Designing a nanobody against a RelE/ParE family toxin

The target is a type II toxin-antitoxin system RelE/ParE family toxin from Alphaproteobacteria.

Target sequence: MTKRYRTTREAENDIIRLYLEGYERFGPNQADVYAAGLIAAIEMLAEHPTMVRERRELKPPVRIHRYGSHVIVYMIEDQGIAILRVRYGRENWSGDPLGRRNT

Starting nanobody, numbered sequentially rather than by an antibody scheme: EVQLVESGGGLVQPGGSLRLSCTASGMDISNYLAGWYRQAPGNQRELAATILSRDLKLYADSVKGRFTISRDKNTVYLQMNSLKPEDTAVYYCHLVPAVGPGSAEPYWGQGTQVTVSS

Here is the predicted structure of the unmutated complex.
């Protein structure tokens, strides 16, 4: 069964920002390797959406998966998963998982 | 080792167009992270464009709206329109397999020269 995912516009911007930050700090090899691993993690979550428990204590309730220095914030949809944000792991994402107060 | 063949460079007048190709013979790169970087003389290699995921593309501000990155099964393309003298550089293809976390070996092409001269 083919698993599918979508990214919100905010998640796409998060991925772009982390890529550019990695590129500027560590160069293209490390930035590209990190981004490739992030995409592979997203595809694994799409194939196994419930392997990560829903964090009902968060507002809104979401699922959180750590990849490297970041966390992938997602939810399950009818036809796969939605990647809502990719947050830096040291941010206060638990109080504001979608980062709406930072915009 | 992956063999990358870059082509499409050359000399062009300002305002002209070129289409770069990077072919990974015998490989399906549809799930690779794929990009084009460029290096002008005396400068560091810099990003021009990259495909980060299936539909997510990133362009350097200096080329946005003028360059378009795309790919098929074994080839990555860079369509360069409205070329300017500051686009003069060696352009390098960069491919990274989307394997599981932790272990991907990047591949670089040998580079193709683009010269924009009035």
């Amino acid at each position: 069964m083919t698993k599918r995912y979508r990214t919100t516009r905010e998640a796409e911007n998060d991925i772009i920002r982390l890529y550019l930050e990695g590129y500027e700090r560590f160069g293209p090899n490390q930035a590209d390797v990190y981004a490739a691993g992030l995409i592979a993690a997203i595809e694994m979550l799409a194939e196994h959406p419930t392997m990560v428990r829903e964090r009902r204590e968060l507002k809104p309730p979401v699922r959180i998966h750590r990849y490297g220095s970041h966390v992938i914030v997602y939810m399950i949809e009818d036809q796969g998963i939605a990647i809502l944000r990719v947050r830096y792991g040291r941010e206060n994402w638990s109080g504001d998982p979608l980062g709406r107060r930072n915009t | 080792e992956v063999q990358l063949v870059e082509s499409g460079g050359g000399l062009v007048q300002p305002g002209g167009s070129l289409r770069l190709s990077c072919t990974a013979s015998g490989m399906d790169i549809s799930n690779y992270l794929a990009g084009w970087y460029r290096q002008a003389p005396g400068n560091q290699r810099e990003l021009a464009a990259t495909i980060l995921s299936r539909d997510l593309k990133l362009y350097a501000d200096s080329v946005k709206g003028r360059f378009t990155i795309s790919r098929d099964k074994n080839t990555v393309y860079l369509q360069m329109n409205s070329l300017k003298p500051e686009d003069t550089a060696v352009y390098y293809c960069h491919l990274v397999p989307a394997v599981g976390p932790g272990s991907a070996e990047p591949y670089w092409g040998q580079g193709t020269q683009v010269t924009v001269s009035s």

All structures and effects on binding here are a prediction model's presumably reasonable guesses, not measurements.

1. We change the nanobody's leucine 52 to glutamine in CDR2, and valine 96 to leucine and proline 97 to glycine in CDR3. The variant ranks far lower than the starting design, which remains the parent sequence. In the parent, Leu52 lies against target Ile16 and Tyr19, Val96 meets target Asp32, Val33 and Ala36, and Pro97 grazes Ala36. The variant cannot be placed reliably on the toxin. A polar amide on a hydrophobic patch, crowding at 96 or a looser loop could each be responsible.

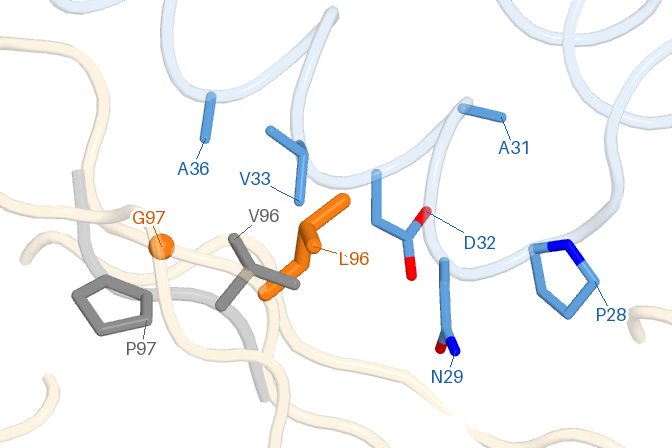
Valine 96 to leucine and proline 97 to glycine, overlaid on the parent's pose near target Asp32, Val33 and Ala36, with old side chains gray, new ones orange and target residues blue. Here and below, any dashes link polar atoms that lie close in one sampled model; the text follows the consensus of the predictions, so the two can differ.

2. Changing aspartate 55 to serine in CDR2 leaves the ranking about the same, and the parent is kept. Asp55 has no stable contact with the toxin, and serine only brushes target Glu12, while binder His94 loses its packing against target Asn29. Position 55 appears peripheral.

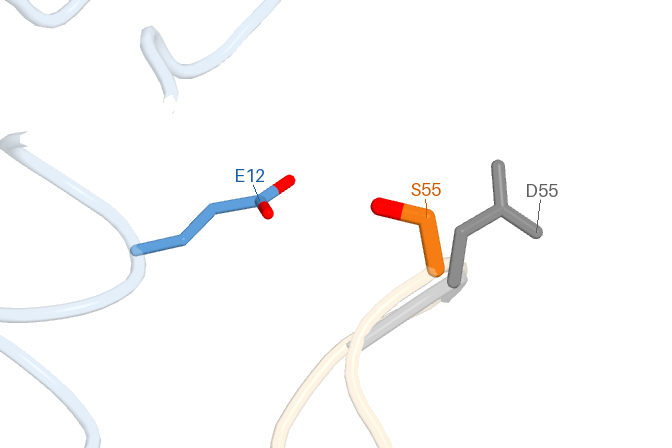
Aspartate 55 to serine, beside target Glu12.

3. Changing glycine 102 to tyrosine in CDR3 is predicted to impair binding, and is not kept. The ring reaches target Val33, where glycine had no lasting contact. However, binder Val96 loses Val33, binder Pro101 leaves target Tyr67, and framework Tyr37 loses its hydrogen bond to target Asp32. The new contact seems to cost more than it supplies.

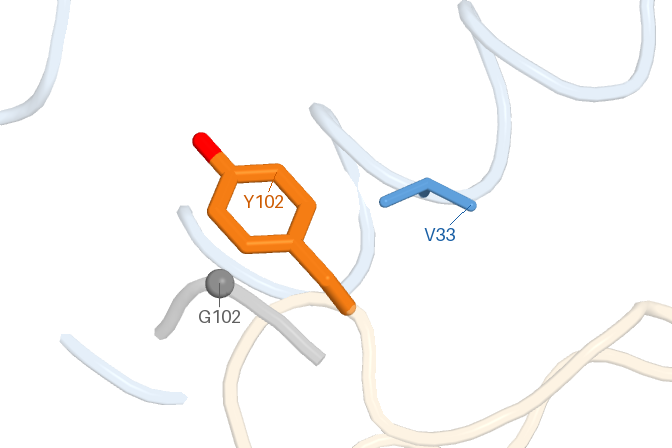
Glycine 102 to tyrosine, with target Val33.

4. This step changes leucine 52 to lysine in CDR2, with valine 96 to isoleucine and proline 106 to alanine in CDR3. It underperforms badly in silico and is dropped. No dependable binding geometry emerges, so we reason from the parent. Lysine would bring a charge against target Ile16 and Tyr19, isoleucine would add bulk beside target Asp32, Val33 and Ala36, and alanine would offer less surface to target Asn29 and Val33. These effects cannot be separated.

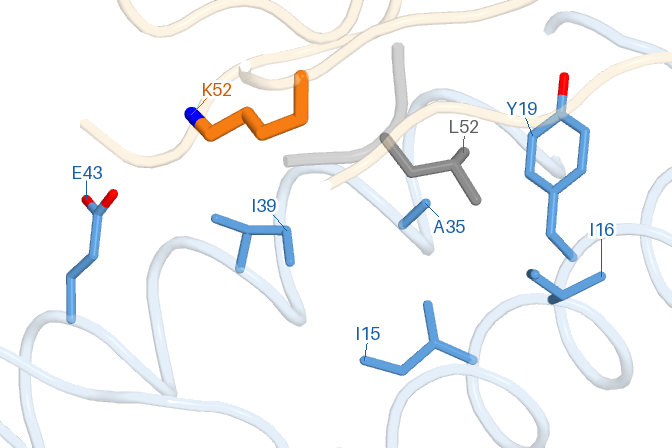
Leucine 52 to lysine, overlaid on the parent's pose near target Ile15, Ile16, Tyr19 and Ile39.

5. With proline 106 to lysine alone, the nanobody is predicted to bind more weakly, so the parent stands. Lysine gives up proline's contact with target Val33 but forms a hydrogen bond to target Asn29 and a salt bridge with target Asp32. Meanwhile binder Leu33, Arg54 and His94 lose their packing against target Asp32, Tyr5 and Pro28, respectively. A salt bridge must repay the cost of stripping water from its charges, and this one may also disturb its neighbours.

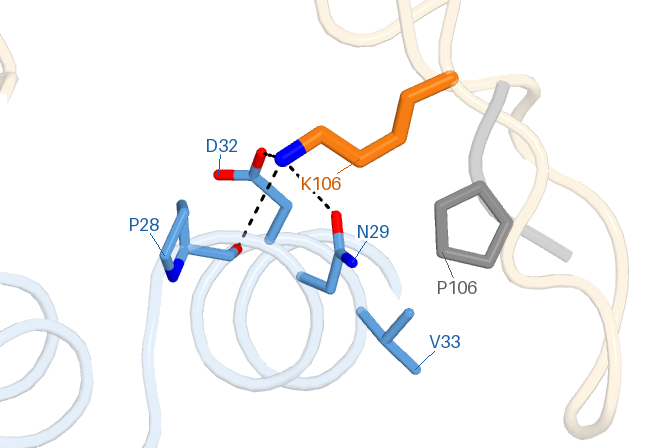
Proline 106 to lysine, with target Pro28, Asn29, Asp32 and Val33.

6. We combine leucine 58 to alanine in CDR2 with glycine 102 to tyrosine and proline 106 to glutamine in CDR3. The variant ranks higher and becomes the parent sequence. Leu58 touched target Ile16, Tyr19 and Leu20. Alanine keeps only Tyr19, but binder Thr50 gains a hydrogen bond to that tyrosine, perhaps because there is more room around it. Binder Gln106 retains target Asn29 but not Val33, and Tyr102 finds no steady partner.

The gain comes despite binder Arg45 losing its backbone hydrogen bond to target Tyr23, and binder His94 losing its contact with target Pro28 and its hydrogen bond to Asn29. This step alone cannot tell us which change helps.

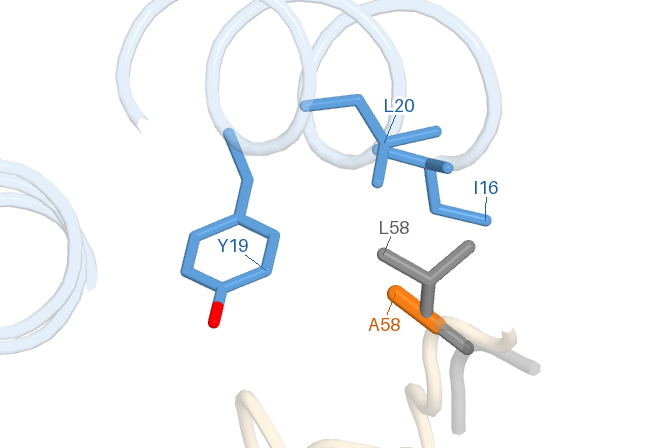
Leucine 58 to alanine, with target Ile16, Tyr19 and Leu20.

7. Next come leucine 33 to phenylalanine in CDR1, leucine 56 to phenylalanine in CDR2 and alanine 98 to tyrosine in CDR3. Together they are predicted to impair binding severely, and none is kept. In the parent, all three sit against target helices: Leu33 at Asp32, Ala35 and Ala36, Leu56 at Glu12, Ile15 and Ile16, and Ala98 at Ala36. The variant has no trustworthy modelled placement, possibly because at least one rigid ring is too large for its site.

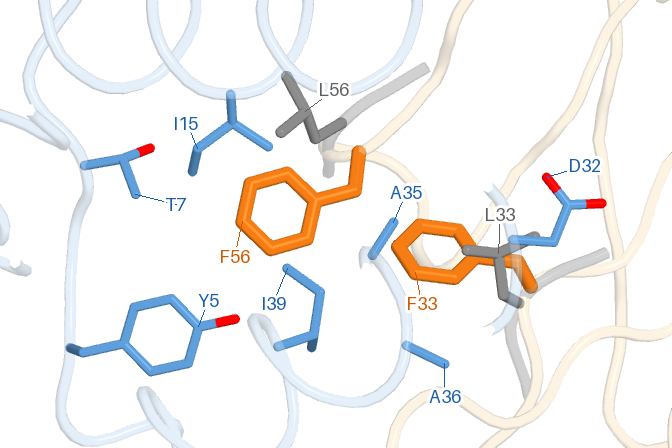
Leucine 56 to phenylalanine and leucine 33 to phenylalanine, overlaid on the parent's pose near target Ile15, Asp32, Ala35 and Ala36.

8. Within CDR3, we change valine 96 to proline, alanine 104 to glycine and glutamine 106 to isoleucine. The result ranks far lower and is discarded. Proline loses valine's hold on target Asp32, Val33 and Ala36, and glycine loses a faint touch on Val33, though isoleucine still meets target Asn29. The nanobody shifts, separating its Leu33 from target Ala35 and breaking the hydrogen bonds from its Tyr37 and Thr50 to target Asp32 and Tyr19. Proline and glycine both alter backbone preferences, so a reshaped loop is a plausible cause.

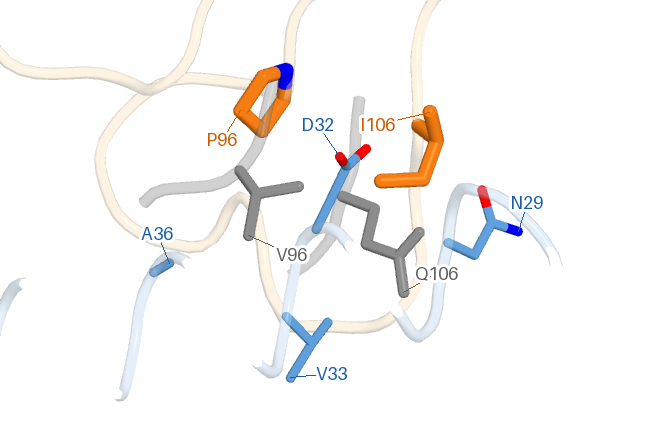
Valine 96 to proline and glutamine 106 to isoleucine, with target Asn29, Asp32, Val33 and Ala36.

9. Changing proline 97 to lysine in CDR3 is predicted to improve binding, and gives the new parent sequence. Proline only grazed target Ala36, and lysine makes no stable contact, so the benefit is probably indirect. Binder Tyr102 now rests against target Gly68 and hydrogen bonds to its backbone, while binder Arg54 no longer sits against the like-charged target Lys3. Removing proline's constraint may let the loop settle more favorably.

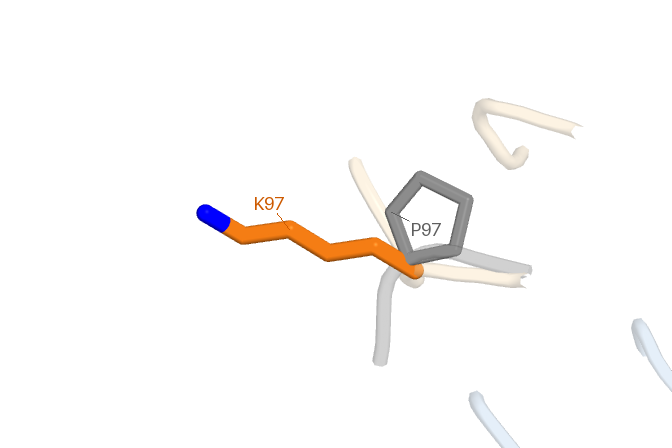
Proline 97 to lysine, with no target residue near enough to be drawn.

10. We change alanine 58 back to leucine. This underperforms in silico, so alanine stays. Leucine adds target Leu20 to the contact with Tyr19, but the hydrogen bond from binder Thr50 to Tyr19 disappears. This isolates one change from step 6 and suggests that a small residue earns its place by permitting a neighbour's hydrogen bond.

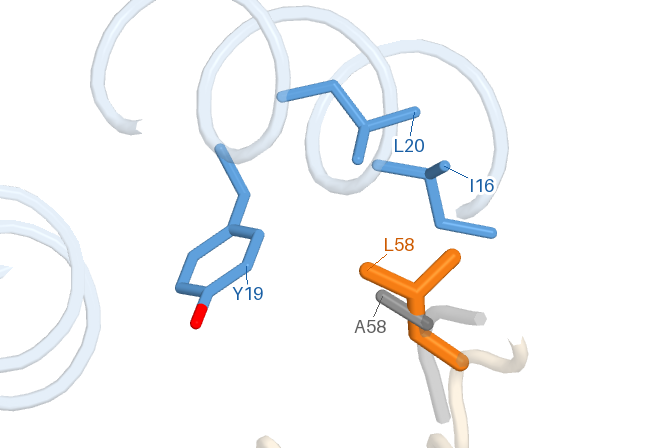
Alanine 58 to leucine, with target Ile16, Tyr19 and Leu20.

11. Here alanine 58 to leucine is joined by arginine 54 to serine in CDR2 and tyrosine 102 to glycine in CDR3. The variant is predicted to bind much more weakly, and the parent is retained. Glycine gives up the ring's contacts with target Tyr34, Tyr67 and Gly68, including the backbone hydrogen bond. Leu58 reaches target Ile16 as well as Tyr19, and Ser54 skims target Lys3, Tyr5 and Ile39, where arginine had no stable contact. Binder Leu52 and Ser53 lose target Tyr19 and Ile39, respectively. The drop exceeds that in step 10, so the other changes probably contribute.

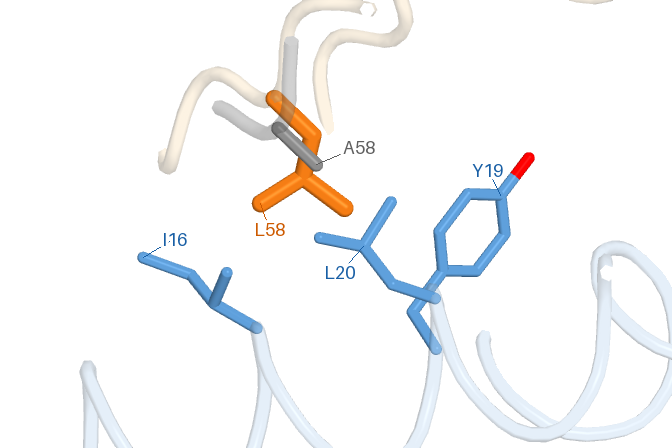
Alanine 58 to leucine in the combined variant, with target Ile16, Tyr19 and Leu20.

12. This step changes leucine 33 to isoleucine, alanine 58 to leucine and glutamine 106 to isoleucine, one in each CDR. It ranks far lower and is set aside. Ile33 keeps target Ala35 and Ala36 but loses Asp32. Leu58 adds target Leu20, and Ile106 settles against target Asn29, where glutamine lightly touched Asn29 and Val33. Binder Thr50 loses target Tyr19 entirely, and binder Tyr37 loses its hydrogen bond to Asp32. The added hydrophobic contact apparently cannot replace these polar anchors.

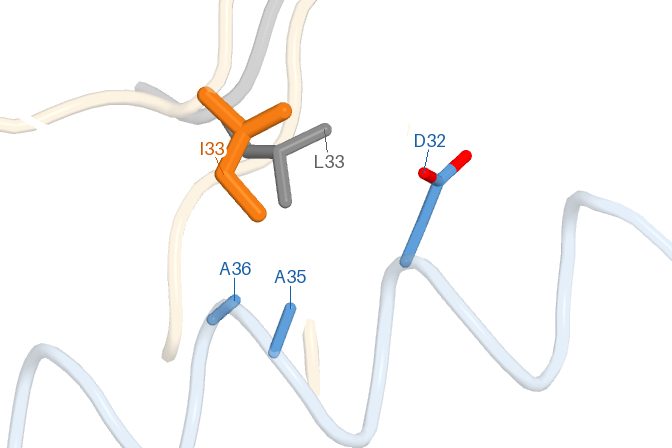
Leucine 33 to isoleucine, with target Asp32, Ala35 and Ala36.

13. We change leucine 52 to isoleucine and serine 53 to valine in CDR2, and alanine 98 to methionine in CDR3. The variant outperforms the parent sequence in silico and replaces it. Ile52 keeps target Tyr19 and adds Ile15 and Ile39, while Val53 offers Ile39 a nonpolar surface in place of a hydroxyl. Met98 extends from target Ala36 to Gly37 and Ala40. Binder Arg54 now lies against target Tyr5 and hydrogen bonds to its backbone, although binder Tyr102 releases target Tyr67 and Gly68. Aliphatic and flexible side chains seem to suit these helical faces, but no single change can take the credit.

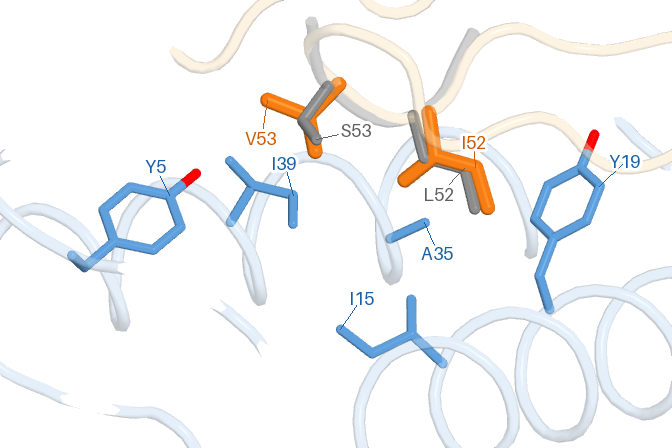
Leucine 52 to isoleucine and serine 53 to valine, with target Tyr5, Ile15, Tyr19 and Ile39.

14. Changing methionine 98 to lysine is predicted to impair binding, so methionine stays. Both side chains lie along target Ala36, Gly37 and Ala40, so the contacts alone do not explain the difference. A likely reason is that this nonpolar patch offers lysine's charge no partner.

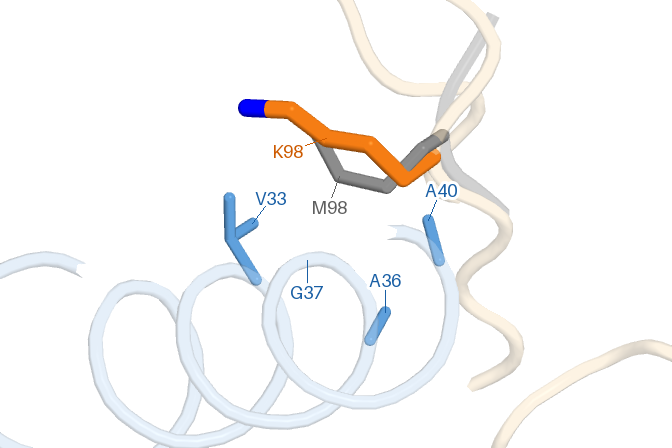
Methionine 98 to lysine, with target Ala36, Gly37 and Ala40.

15. With alanine 104 to glutamate in CDR3, predicted binding is essentially unchanged, and the parent is kept. Either residue touches target Val33, although binder Gln106 loses its own contact there. The carboxylate can presumably remain in water, at little cost or benefit.

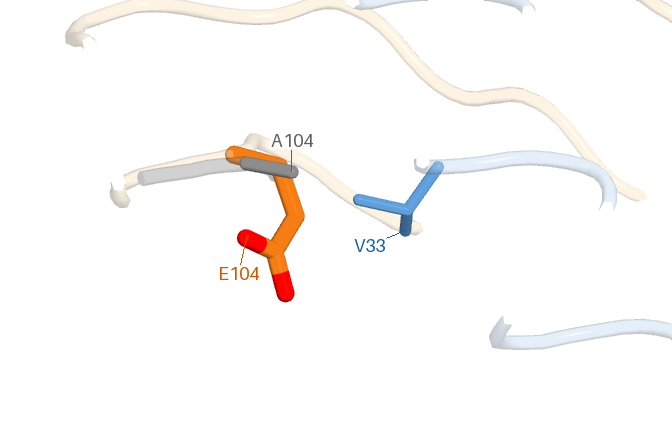
Alanine 104 to glutamate, with target Val33.

16. We change leucine 33 to phenylalanine in CDR1, with valine 53 to glutamate and leucine 56 to tyrosine in CDR2. The variant ranks far lower and is not adopted. No reliable complex is predicted. In the parent, Leu33 meets target Asp32 and Ala35, Val53 meets target Ile39, and Leu56 meets target Glu12, Ile15 and Ile16. Rings at 33 and 56 may crowd the helices, as suspected in step 7, and glutamate would put a charge against hydrophobic Ile39.

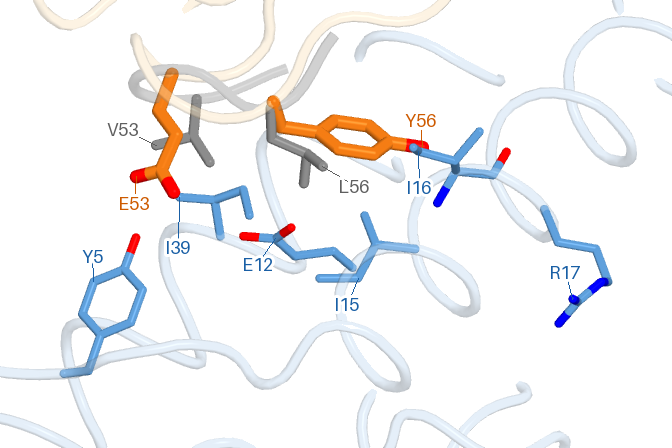
Leucine 56 to tyrosine and valine 53 to glutamate, overlaid on the parent's pose near target Glu12, Ile15, Ile16 and Ile39.

The best design is the one from step 13, which ranks far higher than the start and has a confidently predicted interface. It carries Ala58, Tyr102 and Gln106 from step 6, Lys97 from step 9, and Ile52, Val53 and Met98 from step 13.

Final sequence: EVQLVESGGGLVQPGGSLRLSCTASGMDISNYLAGWYRQAPGNQRELAATIIVRDLKAYADSVKGRFTISRDKNTVYLQMNSLKPEDTAVYYCHLVKMVGPYSAEQYWGQGTQVTVSS

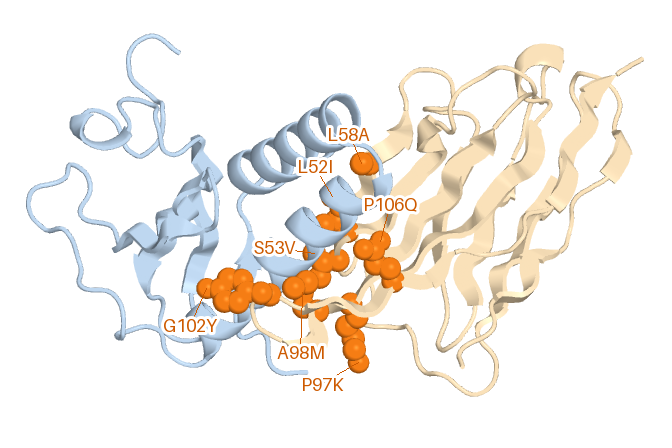
The final complex, with the target pale blue, the nanobody pale orange and side chains that differ from the start as orange spheres.

For this target, the predictions favor nonpolar, nonaromatic side chains against the helices. Binder Ile52, Val53 and Leu56 cover target Ile15, Ile16, Tyr19 and Ile39, while binder Leu33, Val96 and Met98 follow the helical face from target Asp32 to Ala40. Hydrogen bonds anchor this packing: binder Tyr37 to target Tyr19 and Asp32, Thr50 to Tyr19, His94 to Asp32, Trp108 to Asn29, Arg54 to the backbone of Tyr5, and the backbone of Leu47 to Tyr23. Alanine is favored over leucine at binder position 58, apparently to preserve the Thr50 bond, and lysine over proline at 97.

The predictions disfavor lysine at binder positions 98 and 106, and new contacts gained at the expense of the Tyr37 or Thr50 hydrogen bonds. They also argue against aromatic rings at 33 and 56, polar or charged residues at 52, glutamate at 53 and replacements for Val96, though less firmly, because those changes appear only in combination with others.